A protein surface made of helices, loops and the edge of a strand poses a mixed chemical problem: a binder must cover nonpolar side chains while satisfying nearby charges and backbone groups. The anti-sigma factor antagonist from Oceanotoga, represented here by what may be a single domain, presented such a site to a nanobody. All structures and outcomes below are a model's predictions, and none was measured.

Target: MKCEYEQKLDNKVLLVKISGDFDVYFHKQIKDDLNTAIEREGSRYIILDFKNLNYIDSSGLGSLISLIKNTSSLSKKLCIISPKSNILKIFALTKLDQVLTIFKDYEEALKSYELN

Starting nanobody: QVQLVESGGGSVQAGGSLRLSCAASGQTSSINTTGWFRQAPGKEREGVAALRWSDGKTYYADSVKGRFTVSLDNAKNTVYLQMNSLKPEDTALYYCAATMFKGAVTIDPEYYPYWGQGTQVTVSA

Predicted structure:
Amino acid sequence: MKCEYEQKLDNKVLLVKISGDFDVYFHKQIKDDLNTAIEREGSRYIILDFKNLNYIDSSGLGSLISLIKNTSSLSKKLCIISPKSNILKIFALTKLDQVLTIFKDYEEALKSYELN
Amino acid sequence: QVQLVESGGGSVQAGGSLRLSCAASGQTSSINTTGWFRQAPGKEREGVAALRWSDGKTYYADSVKGRFTVSLDNAKNTVYLQMNSLKPEDTALYYCAATMFKGAVTIDPEYYPYWGQGTQVTVSA
């Protein structure tokens, strides 16, 4: 389980690469680390890169929902990019894909936010 | 929840036409793209066509370009697949699918979590 943080576009974007599993064992650590970074950094666009995320369970989904709510309360935008098909299916089964903002990749997220 | 119901399948002779409908219900405002897919007996499911709801941008598999047209009736939340110049190799179970996934229009089924039950198209020689 690893989170890698990168400031992009003159610190307008906080890109977070999440690798491994977002589950009962790690969900709180991931949530706490992300909330700290989101609250500390001035970036108004938070992009969670799920390309290397292998699994998410109900605890991880709960933490993800909490992150989305906190980000919105700070008047920041959060999206997910590059989720694997199994993660997309989990989002659909739980209907979270209807409330999450999900893009294919970083370039599509920038285009949608008009940051390119 | 998004629910998709296909209709308009049937039997037709080669060279004929059919129009398939994909009626969407539920949280249809969340749909970004509707895709049409097909699966022939003994073959893998393949993408046929897709349409993005916001601007009508389309994408077609090479095998159906010029013969098939996808369109949207926003008032009815219905996507159509007009199939002209049908060939026996177009025989398949046709599915519509929907995705909330934002971005470029794709016919890759991996990106479609919501699926209808399918409607059969049979093209006789």
């Amino acid at each position: 389980m690893k989170c890698e943080y990168e400031q992009k576009l003159d610190n307008k974007v906080l890109l977070v690469k999440i690798s491994g599993d977002f589950d009962v064992y790690f969900h709180k650590q991931i949530k706490d680390d992300l909330n700290t970074a989101i609250e500390r950094e001035g970036s108004r666009y938070i992009i969670l890169d799920f390309k290397n995320l292998n699994y998410i369970d109900s605890s991880g989904l709960g933490s993800l929902i909490s992150l989305i709510k906190n980000t919105s309360s700070l008047s920041k935008k959060l999206c997910i990019i590059s989720p694997k098909s199994n993660i997309l299916k989990i989002f659909a089964l739980t209907k979270l894909d209807q409330v999450l903002t999900i893009f294919k990749d970083y370039e599509e997220a920038l285009k949608s936010y008009e940051l390119n | 929840q998004v629910q998709l119901v296909e209709s308009g399948g049937g039997s037709v002779q080669a060279g004929g036409s059919l129009r398939l409908s994909c009626a969407a219900s539920g949280q249809t405002s969340s749909i970004n793209t509707t895709g049409w897919f097909r699966q022939a007996p003994g073959k893998e499911r393949e993408g046929v066509a897709a349409l993005r709801w916001s601007d009508g941008k389309t994408y077609y598999a090479d095998s159906v370009k010029g013969r098939f047209t996808v369109s949207l009736d926003n008032a009815k939340n219905t996507v159509y697949l007009q199939m002209n110049s049908l060939k026996p190799e177009d025989t398949a179970l046709y599915y519509c699918a929907a995705t909330m996934f934002k971005g470029a229009v794709t016919i890759d089924p991996e990106y479609y979590p919501y699926w209808g039950q399918g409607t059969q198209v049979t093209v006789s020689a």

Residues are numbered sequentially along each chain, without an antibody numbering scheme, and mutations always refer to the nanobody. Positions 27 and 30 lay in CDR1, and all other mutated positions in CDR3.

The first design carried S30G/P113N/Y114P. Ser30 had rested against target Gln98, Pro113 and Tyr114 against target Ala92, and Tyr114 had also hydrogen-bonded to target Asp97. Predicted affinity decreased sharply. The model found no reliable binding arrangement; moving a proline and removing an aromatic ring may have reshaped the end of CDR3.

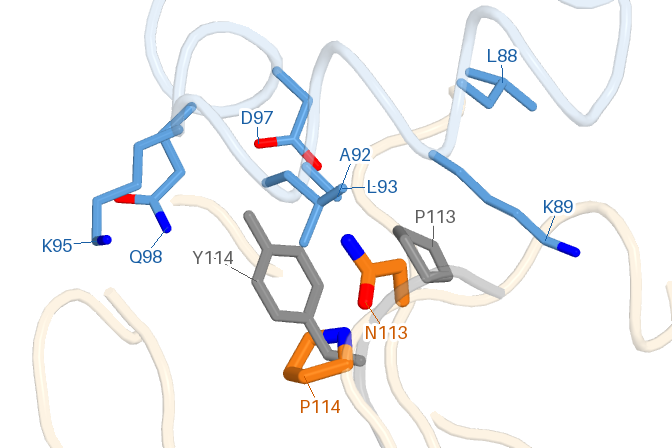
P113N/Y114P overlaid on the earlier pose near target Ala92 and Asp97, with old side chains gray, new ones orange and target residues blue. Here and below, any dashes link polar atoms that lie close in one sampled model; the description keeps to bonds found in a majority of the models.

K102E/G103S/A104V altered the middle of CDR3. Lys102 had lain against target Thr101 and Phe103 and made a backbone hydrogen bond with target Ile102, while Gly103 and Ala104 grazed target Glu108. This design scored below the start and could not be placed with confidence. An acid introduced near that glutamate may have contributed.

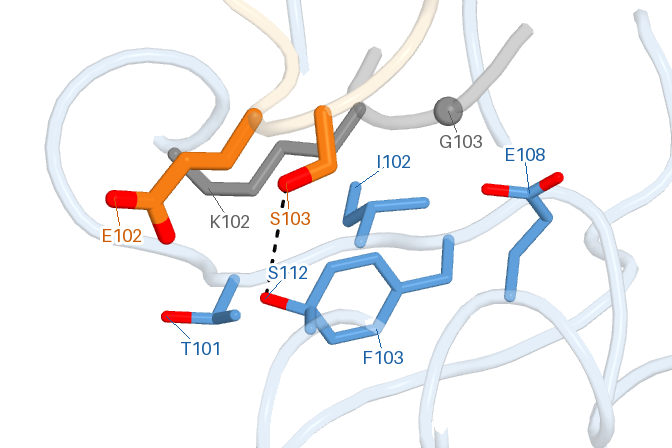
K102E/G103S beside target Thr101, Ile102, Phe103 and Glu108.

T99R/K102R/E110D changed the same lysine, along with Thr99, which had no stable contact, and Glu110, which brushed target Ser85 and Leu88. Predicted affinity increased greatly, and this became the working design. Arg102 hydrogen-bonded to target Thr101 and the backbone of target Val99, while its own backbone paired with target Leu100 and Ile102. Binder Phe101 gained a backbone bond to target Asp97, and Tyr114 bonded to the backbone of target Ala92. Arg99 and Asp110 contributed little direct contact, so arginine's many donors at 102 were a plausible cause, though its effect was not isolated.

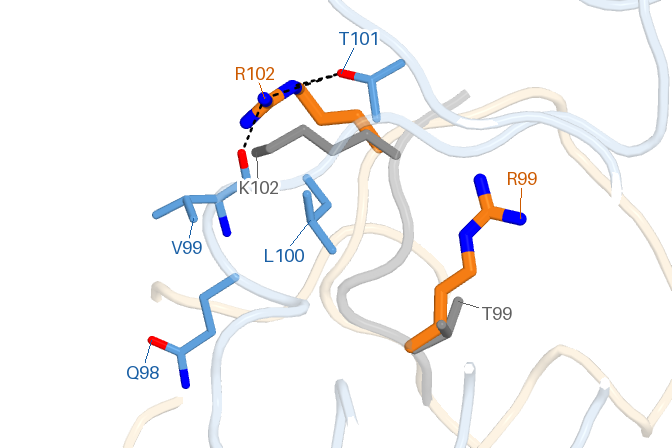
K102R/T99R near target Val99, Leu100 and Thr101, with the old binder overlaid on the new pose.

Q27K/Y111I/Y114R replaced a glutamine that skimmed target Gln98 and two tyrosines, one covering target Leu88 and the other bonded to target Ala92. The design came out far behind in the prediction. Ile111 and Arg114 hardly reached those partners, and a new salt bridge from binder Asp108 to target Lys104 apparently did not compensate.

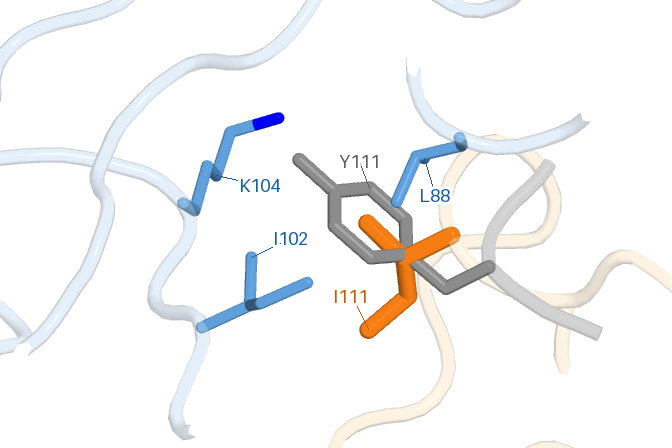
Y111I with target Leu88, Ile102 and Lys104.

Before M100Y/F101M/P113W, Met100 had contacted target Asp97 and Gln98, Phe101 target Leu88, Asp97, Leu100 and Ile102, and Pro113 target Ala92. The result scored well below the working design. Trp113 added contact with target Lys89, but Met101 lost target Leu100, and binder Ser30 and Tyr114 lost their interactions. The bulkier residues may have shifted the binder.

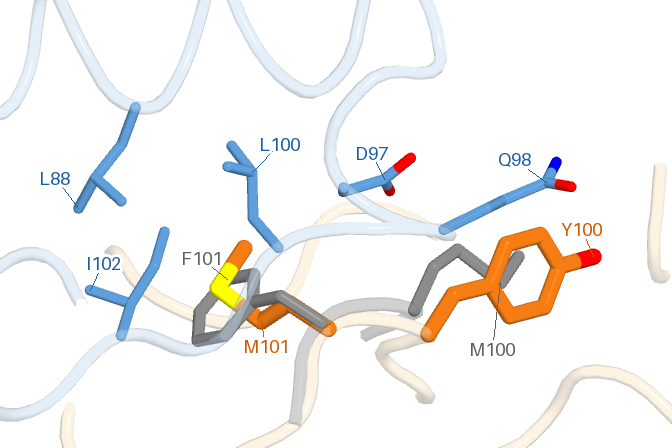
F101M/M100Y among target Leu88, Asp97, Gln98, Leu100 and Ile102.

F101H/D110T/Y111F exchanged that broadly packed phenylalanine, an aspartate at the fringe of target Leu88, and the tyrosine lying on that leucine. It came out ahead in the prediction and became the working design. His101 touched only target Asp97 and Ile102, Thr110 stayed peripheral, and Phe111 contacted target Leu88 and Lys104. A small polar ring may have suited the neighboring aspartate, but the three mutations could not be credited separately.

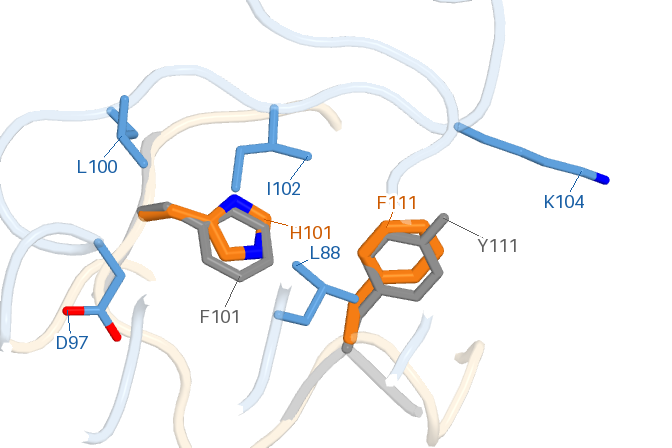
F101H/Y111F with target Leu88, Asp97, Ile102 and Lys104.

Q27W/R102Q/P113H involved Gln27, in light contact with target Lys95 and Gln98, the hydrogen-bonding Arg102, and Pro113 against target Ala92. Predicted affinity decreased steeply, leaving no dependable pose. Glutamine, shorter and uncharged, may have been unable to reproduce the arginine's bonds.

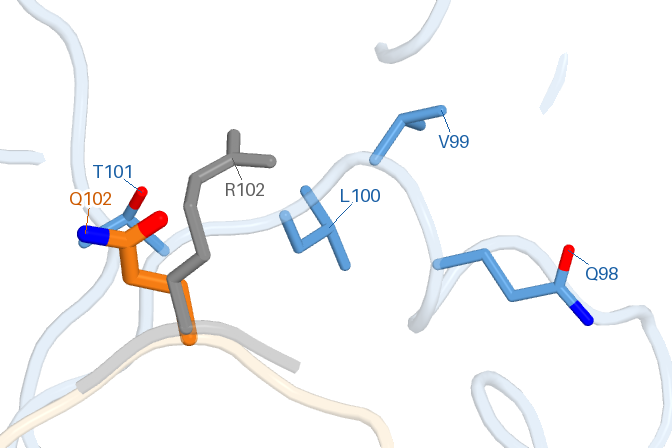
R102Q overlaid on the earlier pose beside target Val99, Leu100 and Thr101.

In S30Y/R102Y/G103S, the arginine was changed together with Ser30, next to target Gln98, and Gly103, which now grazed target Ile102 and Phe103. This design scored far below the working design. Its position on the target was uncertain; a rigid ring was probably a poor substitute for arginine's flexible chain of donors.

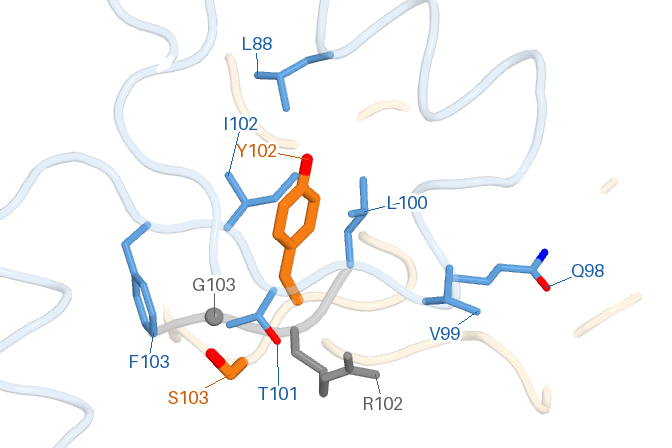
R102Y/G103S overlaid on the earlier pose along target Val99 to Phe103.

H101N/R102K/G103A made modest changes to three consecutive residues that had run from target Asp97 to Phe103. In the prediction it came out a long way behind, again without a trustworthy pose. Keeping polarity at 101 and positive charge at 102 was not sufficient in this combination.

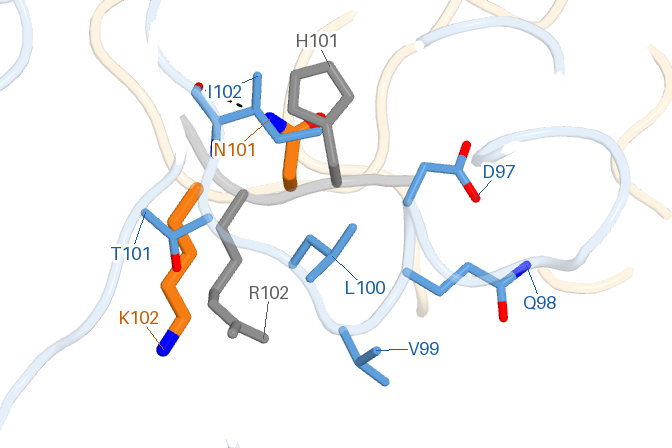
R102K/H101N beside target Asp97 to Ile102.

H101Y alone replaced the histidine between target Asp97 and Ile102. Predicted affinity decreased markedly. Tyr101 kept both partners and added target Leu88 and Leu100, so the contacts did not explain the loss. The larger ring and its hydroxyl may have been awkward to accommodate.

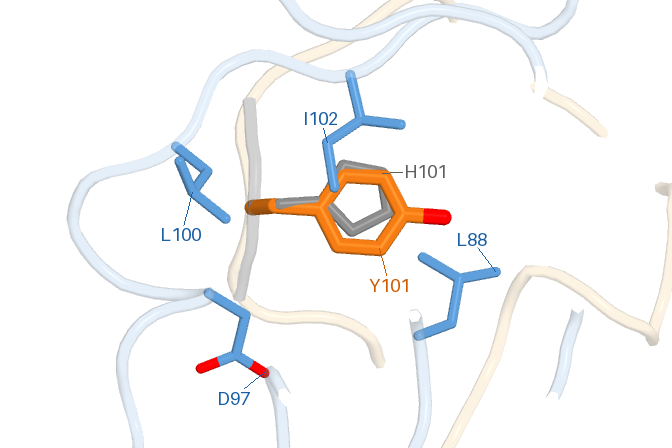
H101Y among target Leu88, Asp97, Leu100 and Ile102.

G103L put a branched side chain where glycine had only skimmed target Ile102 and Phe103. The design scored far below the working design, and no convincing complex emerged. Glycine can adopt backbone angles unfavorable to other residues, which the loop may have needed here.

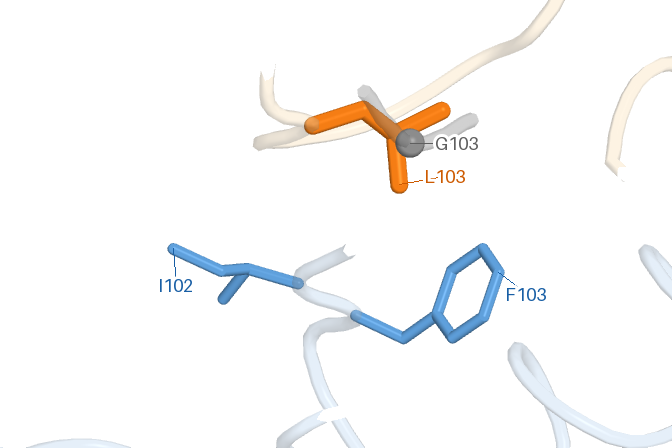
G103L beside target Ile102 and Phe103.

S30L/R102G/Y114R removed the serine at target Gln98, the arginine along target Val99 to Ile102, and a tyrosine then only lightly touching target Ala92 and Asp97. A large decrease in predicted affinity followed, with the binder's placement unresolved. Glycine could supply none of the arginine's side-chain bonds, a likely part of the cost.

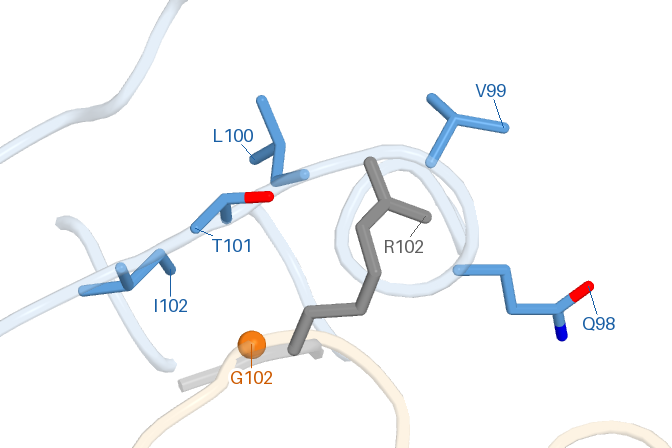
R102G overlaid on the earlier pose near target Val99 to Ile102.

The single mutation F111N took away the ring that lay against target Leu88 and Lys104. This design came out well behind in the prediction. Asn111 scarcely reached the leucine, suggesting that a short amide could not cover this nonpolar surface.

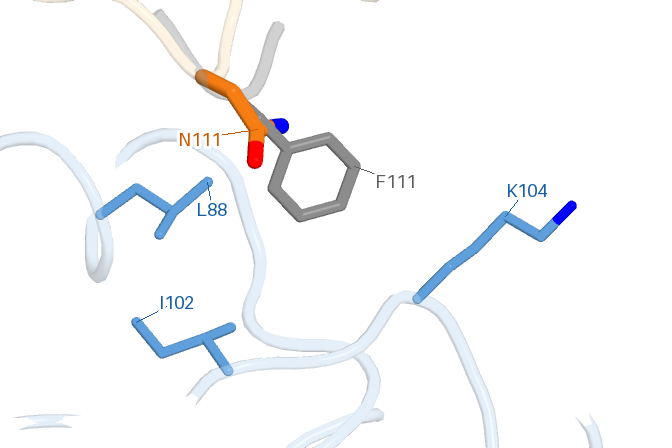
F111N with target Leu88, Ile102 and Lys104.

Q27Y/S30Q/A104I enlarged residues that had been near target Lys95, Gln98 and Glu108, respectively. It scored much below the working design. Yet Tyr27 hydrogen-bonded to target Lys95, Gln30 and Ile104 kept their partners, and binder Phe111 and Tyr114 gained packing. These contacts offered no explanation for the decline.

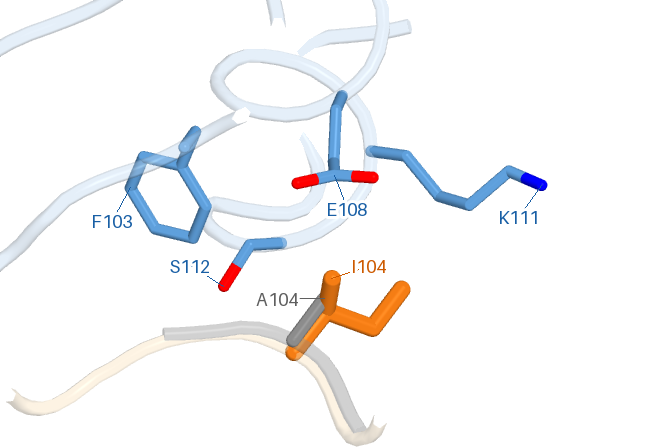
A104I near target Phe103, Glu108, Lys111 and Ser112.

F111Y restored a hydroxyl to the ring touching target Leu88 and Lys104. Predicted affinity increased, and this became the working design. Tyr111 packed only on the leucine and made no new hydrogen bond to the target, so the reason was unclear. The result suggested that the earlier gain from F101H/D110T/Y111F had come from position 101 or 110.

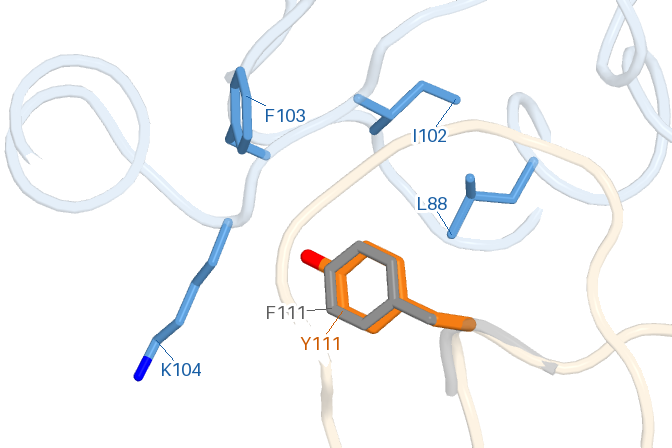
F111Y with target Leu88, Ile102, Phe103 and Lys104.

G103M placed a flexible side chain at the glycine bordering target Ile102 and Phe103. The prediction put it far behind. Met103 packed against both residues and target Lys104, and binder Tyr114 bonded to target Asp97. As with leucine, the cost may have lain in the loop's backbone geometry.

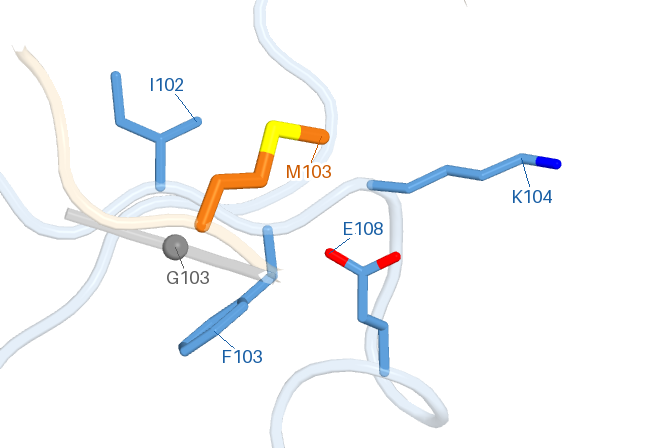
G103M beside target Ile102, Phe103 and Lys104.

H101F/R102K/V105I changed the histidine at target Asp97 and Ile102, the arginine bonded to target Val99 and Thr101, and a valine without lasting contact. It scored below the working design. Phe101 added target Leu88 and Leu100, binder Tyr114 bonded to target Asp97, and Ile105 stayed clear of the target. Lys102 kept the backbone pairing but lost the bonds to Val99 and Thr101, a plausible source of the loss.

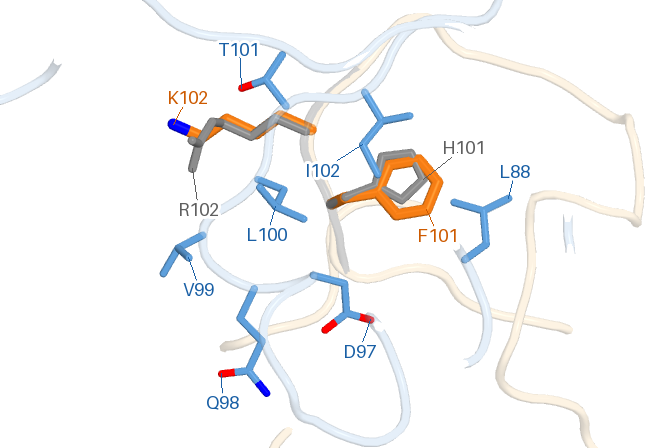
R102K/H101F with target Leu88 and Asp97 to Ile102.

The best design overall was the one produced by F111Y. It differed from the start by T99R/F101H/K102R/E110T, had a confidently modelled interface, and came out far ahead of the start in the prediction.

Final nanobody: QVQLVESGGGSVQAGGSLRLSCAASGQTSSINTTGWFRQAPGKEREGVAALRWSDGKTYYADSVKGRFTVSLDNAKNTVYLQMNSLKPEDTALYYCAARMHRGAVTIDPTYYPYWGQGTQVTVSA

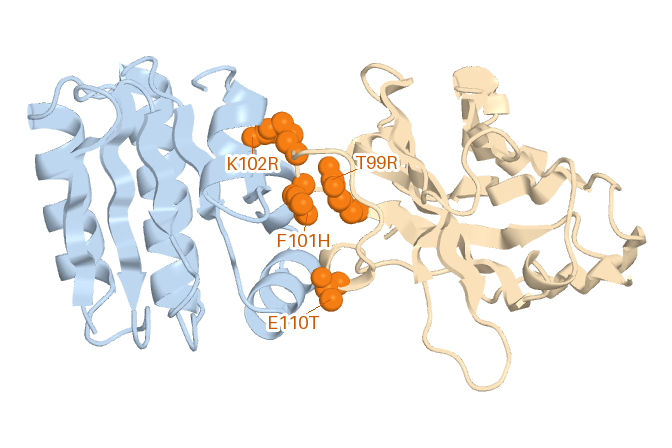
The whole final complex, with the target pale blue, the binder pale orange and side chains that differ from the start as orange spheres.

Against this target, the predictions favored a CDR3 that paired its backbone with target Leu100 and Ile102. They favored arginine at binder position 102 to bond with target Val99 and Thr101, although it was never varied alone. Beside it they preferred a compact histidine at 101, against target Asp97 and Ile102, and glycine at 103. Target Leu88 was best covered by an aromatic ring at 111, with tyrosine ahead of phenylalanine. The remaining contacts, tested only in combinations, came from binder Ser30 and Met100 near target Gln98, Ala104 at target Glu108, and Pro113 and Tyr114 at target Ala92. The predictions argued against tyrosine at 101, a bulky side chain at 103 and a small polar residue at 111, and they repeatedly gave no reward for simply adding contacts.